# Substitutions in a nanobody against Enhancer of rudimentary

A glutamate on one helix of Enhancer of rudimentary, from Mucorales, lies at the heart of this binding site, with aromatic side chains and a glycine-containing loop nearby. The binder is a nanobody. All structures and binding effects described here come from computation, not experiment.

Target sequence: MGNHTILLLQAHPGQSSRTYFDFPTESEAMDHIAGLYEVRLAKENPNAGQVQYRAEDLFRFIDTYKEFVALVFDPNALTYQPRDKDWIKDRLIAHFSGQQAEELPPVNQQPRYNSSHHQRRRRH

Starting nanobody: QVQLQESGGGLVQAGGSLRLSCVASGRTLGRFTMVWFRQAPGKERKFVAAIVYKNLEYAESVKGRFTISRDNAKNTVHLQMNSLKPEDTAVYYCHSFSFRSSQYYWGKGTQVTVSS

Predicted starting complex, target first:
């Protein structure tokens, strides 16, 4: 939605892994969160033809972080409200359920190799 | 269907610069992950750089020399390559993820050749 959002992330226990990002809206923050995982997929699977991931894969990625917090501005209180991983996962579901990833009608398209070249997505 | 077209490759001497462009048609790319890969002859494709909204990522071998950027008005992603080395010689590919689609898109590639 439309409130200014700050992500506070810490990938592992070392303090040097702390970082933050800010976004004009929650929607842009959600795109960024998905993009963090998508960049990781691209780095790990550079030769994959096509890669598709499920929401639970993204959620497992989020769960590997030591800290993963959204601070969402509340214009009524004039303060930022902290939101945890569970809130973020729910917002990701709502965000991508509402997003239309429609392409122009295919003219001649079918390149479609489905790839599962990597094994890291299966960590229990 | 999104189509991606790379341009800007060519022959350049070591130490020189090139600017690659990837133009998209079909949908606005400003909210999707965009990635540059490269593939040298006889080698596997390798990650070069990515942009997601404000977040930029680079392979270690190109940090400080390459800059990825996006021009949303032109639906274009750029890769500015400075201080080029012969090891940067490769076909460079632009790539886009789509979270909801079983398909995602590759460009045809643009050749970069860096002579010593």
């Amino acid at each position: 939605m439309g409130n200014h959002t700050i992500l506070l992330l810490q990938a592992h226990p070392g303090q040097s892994s702390r970082t933050y990002f800010d976004f004009p809206t929650e929607s842009e923050a959600m795109d960024h969160i998905a993009g963090l995982y998508e960049v990781r997929l691209a780095k790990e699977n550079p030769n994959a033809g096509q890669v598709q991931y499920r929401a639970e894969d993204l959620f497992r990625f989020i769960d590997t972080y030591k800290e993963f917090v959204a601070l969402v501005f509340d214009p009524n209180a004039l303060t930022y409200q902290p939101r945890d991983k569970d809130w973020i996962k729910d917002r990701l579901i709502a965000h991508f359920s509402g997003q239309q990833a429609e392409e122009l009608p295919p003219v001649n398209q079918q390149p479609r190799y489905n790839s599962s070249h990597h094994q890291r997505r299966r960590r229990h | 269907q999104v189509q991606l077209q790379e341009s800007g490759g060519g022959l350049v001497q070591a130490g020189g610069s090139l600017r690659l462009s990837c133009v998209a048609s079909g949908r606005t790319l400003g909210r999707f992950t965009m990635v540059w890969f490269r593939q040298a002859p006889g080698k596997e494709r390798k990650f070069v750089a990515a942009i997601v909204y404000k977040n930029l990522e680079y392979a270690e071998s190109v940090k400080g020399r390459f800059t990825i950027s996006r021009d949303n008005a032109k639906n274009t992603v750029h890769l500015q390559m400075n201080s080029l080395k012969p090891e940067d010689t490769a076909v460079y590919y632009c790539h886009s993820f789509s979270f909801r689609s079983s398909q995602y898109y590759w460009g045809k590639g643009t050749q970069v050749t860096v002579s010593s």

Numbering runs sequentially along each chain rather than following an antibody scheme. Substituted residues always belong to the binder, and the residues they contact belong to the target. Each mutant is built from and compared with the reference, the best design so far, initially the starting nanobody.

## Gly26Arg + Phe32Thr + Val52His + Ser98Met

Of these four residues, only Val52 in CDR2 has a steady partner, target Gly35. Are the substitutions deleterious to binding? No, they are predicted to be neutral, and the reference stays. His52 also reaches Leu36 and Val39, and Met98 grazes Glu103, but contacts lost elsewhere as the binder shifts may offset these gains.

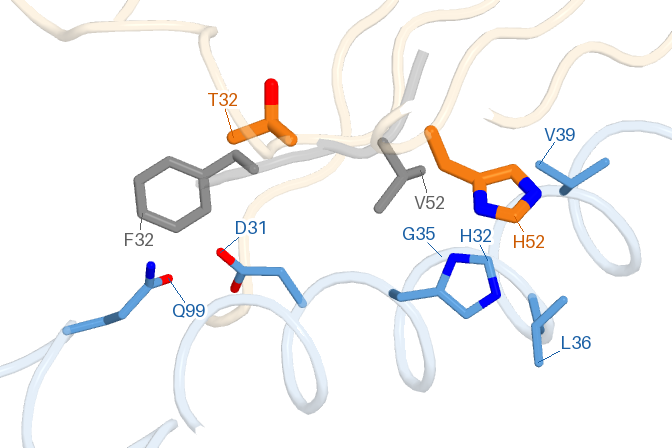
Val52His and Phe32Thr near target His32, Gly35, Leu36 and Val39, with old side chains gray, new ones orange and target residues blue. These views use one predicted model apiece and draw its polar contacts as dashes; the description keeps to bonds found in a majority of the models.

## Arg31Tyr + Phe97His

Arg31 in CDR1 forms a salt bridge with target Asp31 and hydrogen-bonds to Ser27, while Phe97 in CDR3 rests against Glu38 and Val51. Does this pair make a better binder? No, a worse one in the prediction, with no reliable placement on the target. Losing a charge pair or making a greasy contact polar could each be responsible.

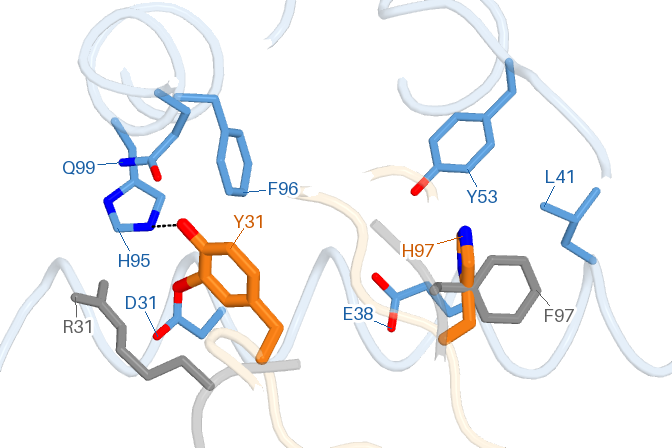
Arg31Tyr and Phe97His near target Asp31, Glu38 and Leu41.

## Ala50Thr + Ser102Phe

Ala50 in CDR2 touches target Val39, and Ser102 in CDR3 touches Gln52. Suppose both are enlarged: what happens to binding? It would probably weaken greatly. No convincing complex emerges, perhaps because one of these positions lacks room.

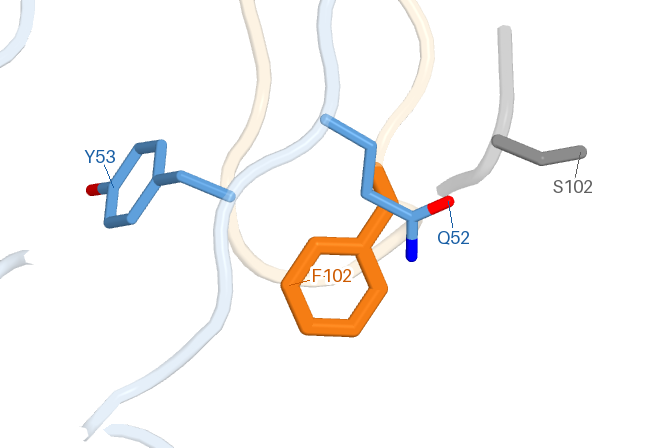
Ser102Phe, laid onto the earlier design's pose, beside target Gln52 and Tyr53.

## Arg27Ser + Tyr104Phe

Arg27 in CDR1 only brushes target Glu103, while Tyr104 in CDR3 lies against Gln50 and Val51. Tighter or looser binding after these substitutions? Looser, by prediction. Ser27 has no steady partner, but Phe104 reaches Asn45, Ala48, Gly49 and Val51, so the contacts do not readily explain the loss.

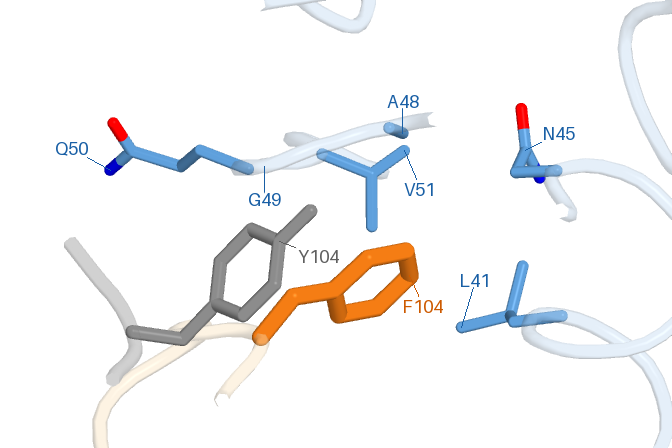
Tyr104Phe beside target Asn45, Ala48, Gly49 and Val51.

## Arg31Ser + Tyr104Phe

Here the same removal of the Tyr104 hydroxyl accompanies loss of the arginine that pairs with target Asp31. Is this deleterious? Yes, it is predicted to be, and the binding mode becomes uncertain. The previous Phe104 mutant kept a defined pose, which suggests that Arg31 helps position the binder.

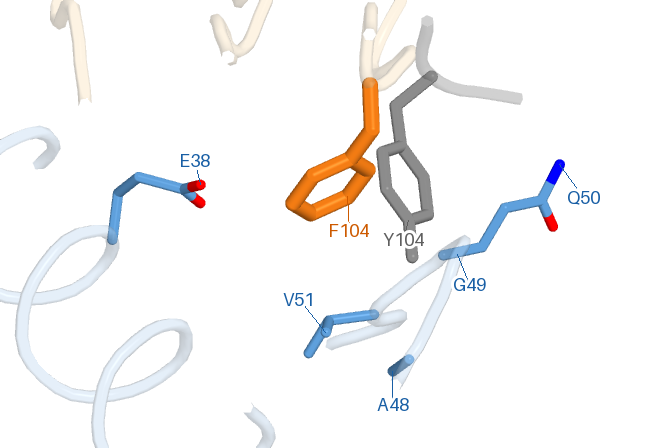
Tyr104Phe near target Gly49, Gln50 and Val51.

## Gly26Ser + Glu57Leu + Tyr104Lys + Tyr105Arg

Glu57 in CDR2 touches target Val39 and pairs with Lys43, Tyr104 covers Gln50 and Val51, and the other two lack steady contacts. Does this set improve the binder? No, it is predicted to be far worse and finds no dependable pose. Leucine cannot keep the salt bridge, though any of the four changes may contribute.

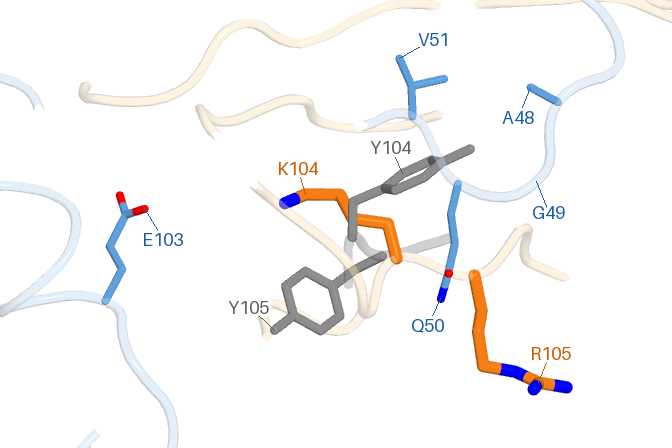
Tyr104Lys and Tyr105Arg near target Gln50, Val51 and Glu103.

## Arg31Lys + Tyr53His + Ser102Gly + Tyr104Glu

Arg31 pairs with target Asp31, binder Tyr53 in CDR2 meets Phe23 and Glu28, and Ser102 and Tyr104 line the stretch from Gln50 to Gln52. What would replacing all four do? Probably little at all, so the reference stands. Lys31 pairs with Glu102 instead, His53 touches Glu28 and His32, Gly102 skims Gln52, and Glu104 hydrogen-bonds to the backbone of Gln50 and Val51. New polar contacts may compensate for those lost.

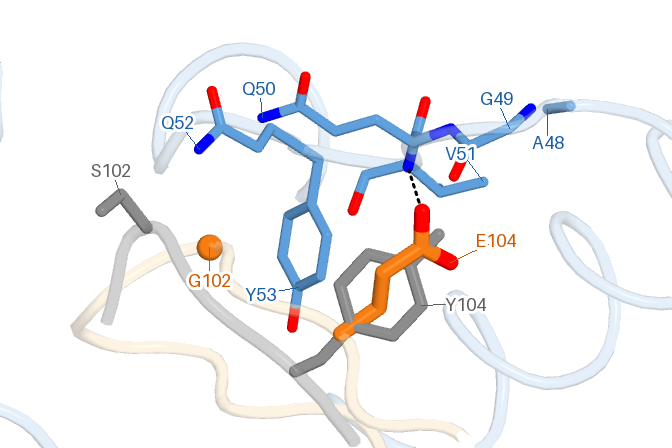
Tyr104Glu and Ser102Gly beside target Gln50, Val51 and Gln52.

## Arg27Asn + Arg31Leu + Asn55Arg + Ser101Asp

Arg31 pairs with target Asp31, and Asn55 in CDR2 leans on Phe21 and His32. Arg27 and Ser101 both graze Glu103, and Ser101 also Gln52. Tighter or looser? Much looser, the prediction says, with no trustworthy pose. Removing two arginines and adding an aspartate plausibly suits this acidic surface poorly.

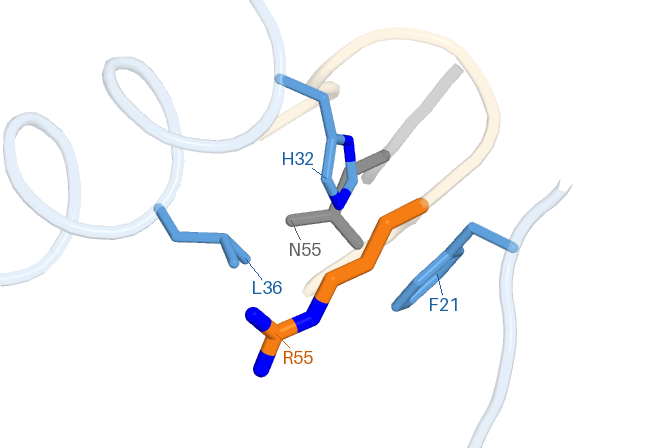
Asn55Arg near target Phe21, His32 and Leu36.

## Arg31Leu + Tyr104Leu

Leucines replace the partner of target Asp31 and the ring against Gln50 and Val51. Is that deleterious? Yes, in the model, which cannot place the binder with confidence. Every mutant so far with an uncharged residue at binder position 31 has lost its pose, although each carries other substitutions too.

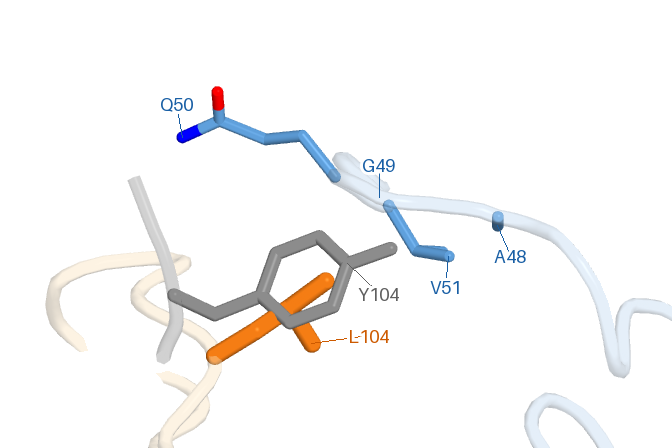
Tyr104Leu near target Gly49, Gln50 and Val51.

## Phe99Tyr + Ser101Arg

In CDR3, Phe99 sits against target Tyr53 and Phe96, while Ser101 hardly reaches Gln52 and Glu103. Does this pair make a better binder? Yes, it is predicted to, and it becomes the reference. In a shifted pose, Tyr99 contacts Glu38, Leu41, Val51 and target Tyr53, and the backbone at binder positions 99 and 100 hydrogen-bonds to Glu38. Arg101 pairs with Asp31 and hydrogen-bonds to Gln99. Both the reseated loop and the added charge may help.

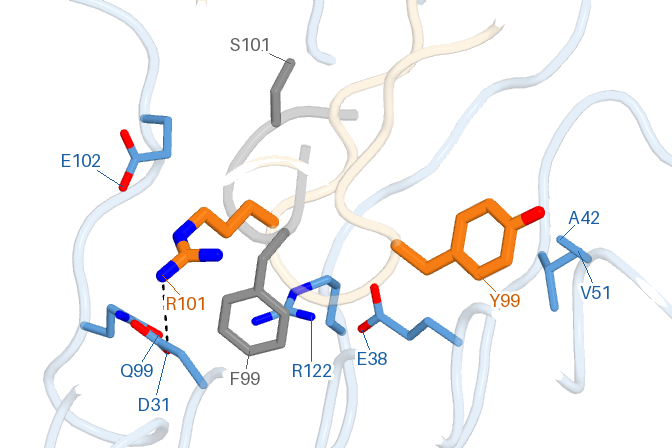
Phe99Tyr and Ser101Arg near target Asp31, Glu38, Val51 and Gln99, with the old binder laid onto the new pose.

## Phe97Leu + Tyr99Phe

Phe97 now touches target Glu38 and Ala42, and Tyr99 lies between Glu38, Leu41, Val51 and target Tyr53. Suppose both are trimmed: how does binding respond? It would probably weaken. Leu97 keeps only Glu38, Phe99 moves toward Ala34 and Phe96, and both backbone bonds to Glu38 disappear. The original pair seems to hold CDR3 in a better position.

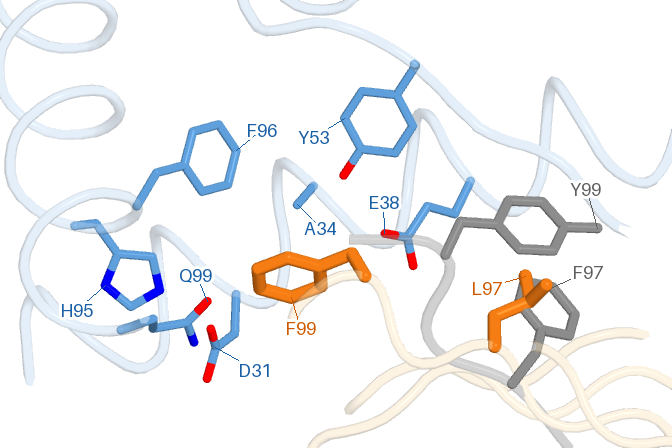
Tyr99Phe and Phe97Leu near target Ala34, Glu38, Tyr53 and Phe96.

## Arg100Phe + Gln103Leu

Arg100 in CDR3 forms salt bridges with target Asp31 and Glu38 and lies against Ala34 and Phe96. Gln103 has no steady contact. Tighter or looser after the exchange? Tighter, as modelled, and this mutant is the new reference. Phe100 keeps the backbone bond to Glu38 and nestles against target Tyr53 and Phe96, while Leu103 just grazes Glu102. Burying a ring among aromatics may be worth more here than the salt bridges.

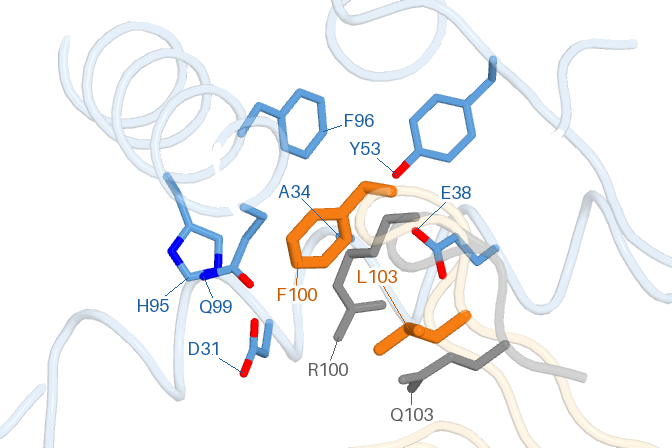
Arg100Phe and Gln103Leu near target Asp31, Glu38, Tyr53 and Phe96.

## Gly26Met + Arg101Thr

Gly26 makes no steady contact, whereas Arg101 pairs with target Asp31 and touches Gln99. Are these substitutions deleterious? Yes, the predicted loss is large. Met26 finds no partner and Thr101 merely brushes Gln100, so the missing long, positive side chain is the likelier cause.

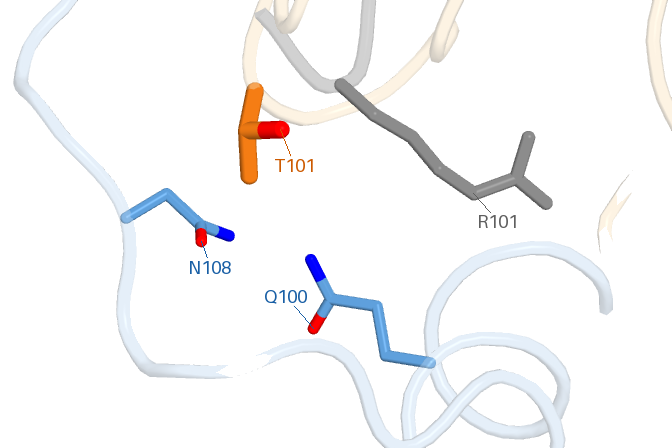
Arg101Thr near target Gln100 and Asn108, with the old binder laid onto the new pose.

## His95Gln + Ser98Tyr

In CDR3, binder His95 lightly touches target Gly49, and Ser98 lightly touches Glu38. Does replacing them make a better binder? No, a far worse one by prediction. Neither new residue has a steady partner, and the pose shifts. Such faint contacts explain little, so these positions may instead shape the loop.

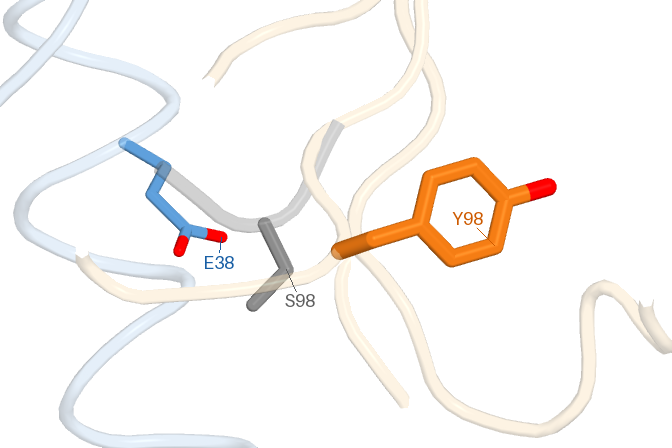
Ser98Tyr near target Glu38.

## Arg31Lys + Thr33Pro + Val52Asn + Lys54Gly

Arg31 engages target Ser27, Glu28 and Asp31, and Thr33 skims Gly35 and Val39. Val52 touches those two and bonds through its backbone to His32, while Lys54 meets Phe21 and pairs with Asp22. What would these substitutions do to binding? It would likely improve, and the mutant takes over as the reference.

Pro33 settles on Val39, and Asn52 touches Gly35 and hydrogen-bonds to the backbone of His32. Lys31 and Gly54 keep only faint contacts, while binder Phe97, Tyr99 and Phe100 gain new ones. A better-seated CDR3 may outweigh two lost salt bridges, but no single substitution can take the credit.

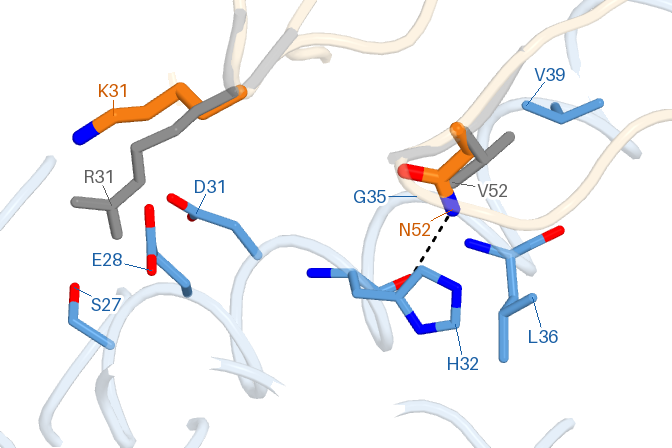
Val52Asn and Arg31Lys near target Ser27, Asp31, His32 and Gly35.

## Tyr53Gln + Tyr104Ala

Binder Tyr53 spans target Phe23, Glu28, Asp31 and His32. Tyr104 covers Gln50 and Val51 and hydrogen-bonds to the latter's backbone. Tighter or looser without these rings? Far looser, in the prediction. Gln53 retains just Asp31 and His32, Ala104 keeps only a backbone bond to Val51, and Tyr99 loses Glu38. Shrinking both flanks probably unsettles the center.

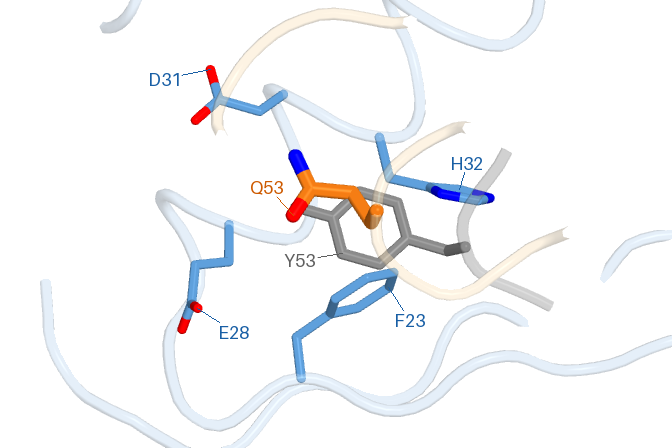
Tyr53Gln beside target Phe23, Glu28, Asp31 and His32.

## Pro33Tyr + Phe100Asn

Pro33 rests on target Val39, and Phe100 fills a pocket lined by target Ala34, Tyr53, His95, Phe96 and Gln99. Is replacing them deleterious? Yes, severely so in the prediction, and no credible pose remains. Tyrosine may crowd the helix, while asparagine would fill the pocket poorly.

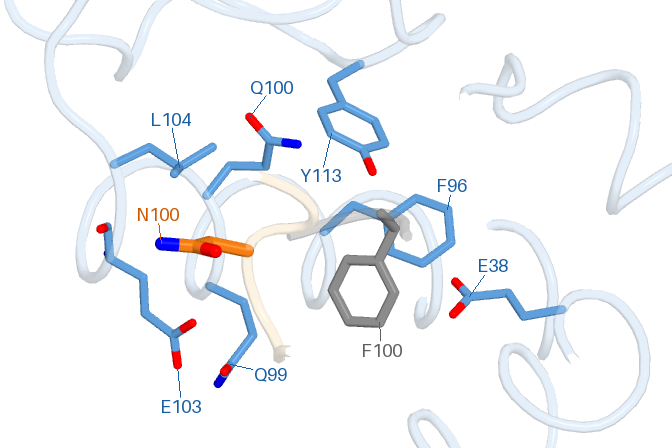
Phe100Asn, laid onto the earlier design's pose, near target Glu38, Phe96 and Gln99.

## Asn52Trp + Ser98Arg + Phe100Asp + Arg101Ile

Asn52 meets target His32 and Gly35, Ser98 grazes Glu38, Phe100 occupies the pocket, and Arg101 engages Asp31, Gln99 and Glu103. Does this set make a better binder? No, it is predicted to be much worse. Trp52 spreads along the helix and Arg98 pairs with Asp31 and Glu38, but Ile101 loses the salt bridge and Asp100 sits against target Tyr53 and Phe96. A carboxylate among aromatics and near Glu38 is probably costly.

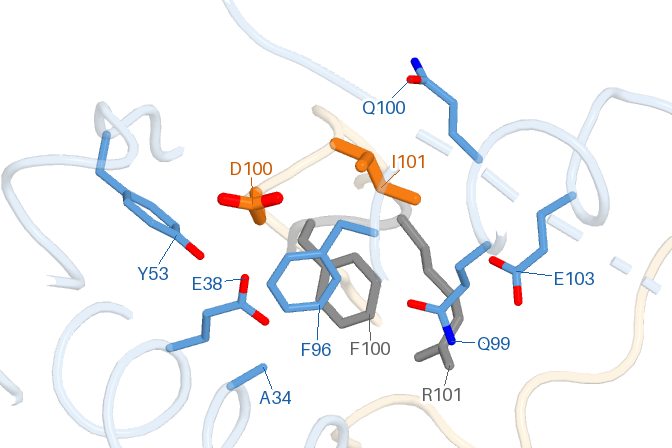
Phe100Asp and Arg101Ile near target Glu38, Tyr53, Phe96 and Gln99.

## Tyr99Arg + Phe100Met

Tyr99 contacts target Glu38, Leu41, Ala42, Val51 and Tyr53, next to Phe100 in its pocket. Suppose both rings give way to flexible chains: what happens? Binding would probably weaken. Arg99 pairs with Asp31 and Glu38, but Arg101 loses its own salt bridge and Met100 touches only Phe96. The new charge pairs apparently cannot replace the aromatic packing.

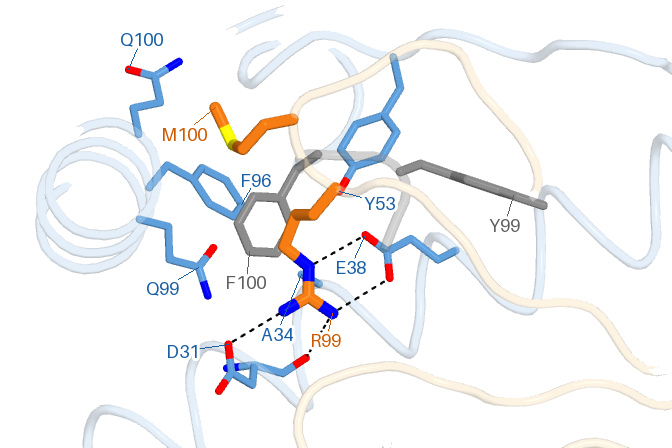
Phe100Met and Tyr99Arg near target Asp31, Glu38, Tyr53 and Phe96.

## What this target wants from a binder

The best design carries Arg31Lys + Thr33Pro + Val52Asn + Lys54Gly + Phe99Tyr + Arg100Phe + Ser101Arg + Gln103Leu. It is predicted to bind far better than the starting nanobody, with a confidently modelled interface.

Final nanobody: QVQLQESGGGLVQAGGSLRLSCVASGRTLGKFPMVWFRQAPGKERKFVAAINYGNLEYAESVKGRFTISRDNAKNTVHLQMNSLKPEDTAVYYCHSFSYFRSLYYWGKGTQVTVSS

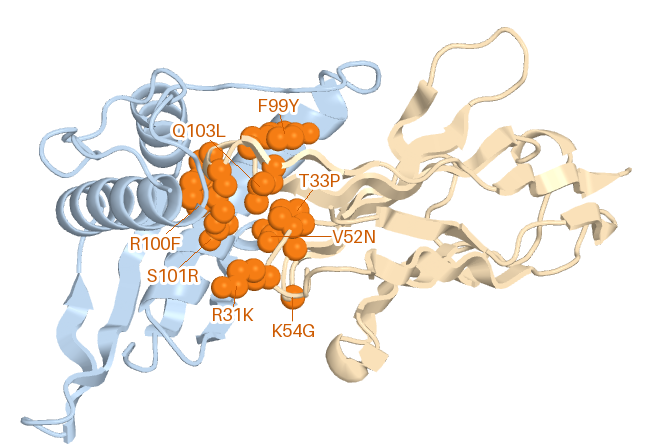
The whole final complex, with the target pale blue, the binder pale orange and side chains that differ from the start as orange spheres.

The predictions favor an aromatic CDR3 gathered around target Glu38. Binder Phe97 lies along the helix, Tyr99 reaches Leu41 and Val51, and Phe100 fills the pocket by target Tyr53 and Phe96. Glu38 accepts hydrogen bonds from the loop's backbone, while Arg101 supplies a long, positive partner for Asp31.

On the flanks, the favored design keeps binder Tyr53 against target Phe23 and His32, and Tyr104 against Gln50 and Val51, although histidine and glutamate at these respective positions are tolerated in one mutant. Compact Pro33 and Asn52 fit against the helix. Binder Glu57 and Arg27 pair with target Lys43 and Glu103, and framework Phe37, Arg45 and Phe47 cover target Ala42, Lys43 and Pro46.

The predictions argue against uncharged residues at binder position 31, small polar or acidic residues at 100, losing Arg101, and trading the CDR3 rings for extra salt bridges. Because the substitutions always come in groups, each of these preferences remains an inference.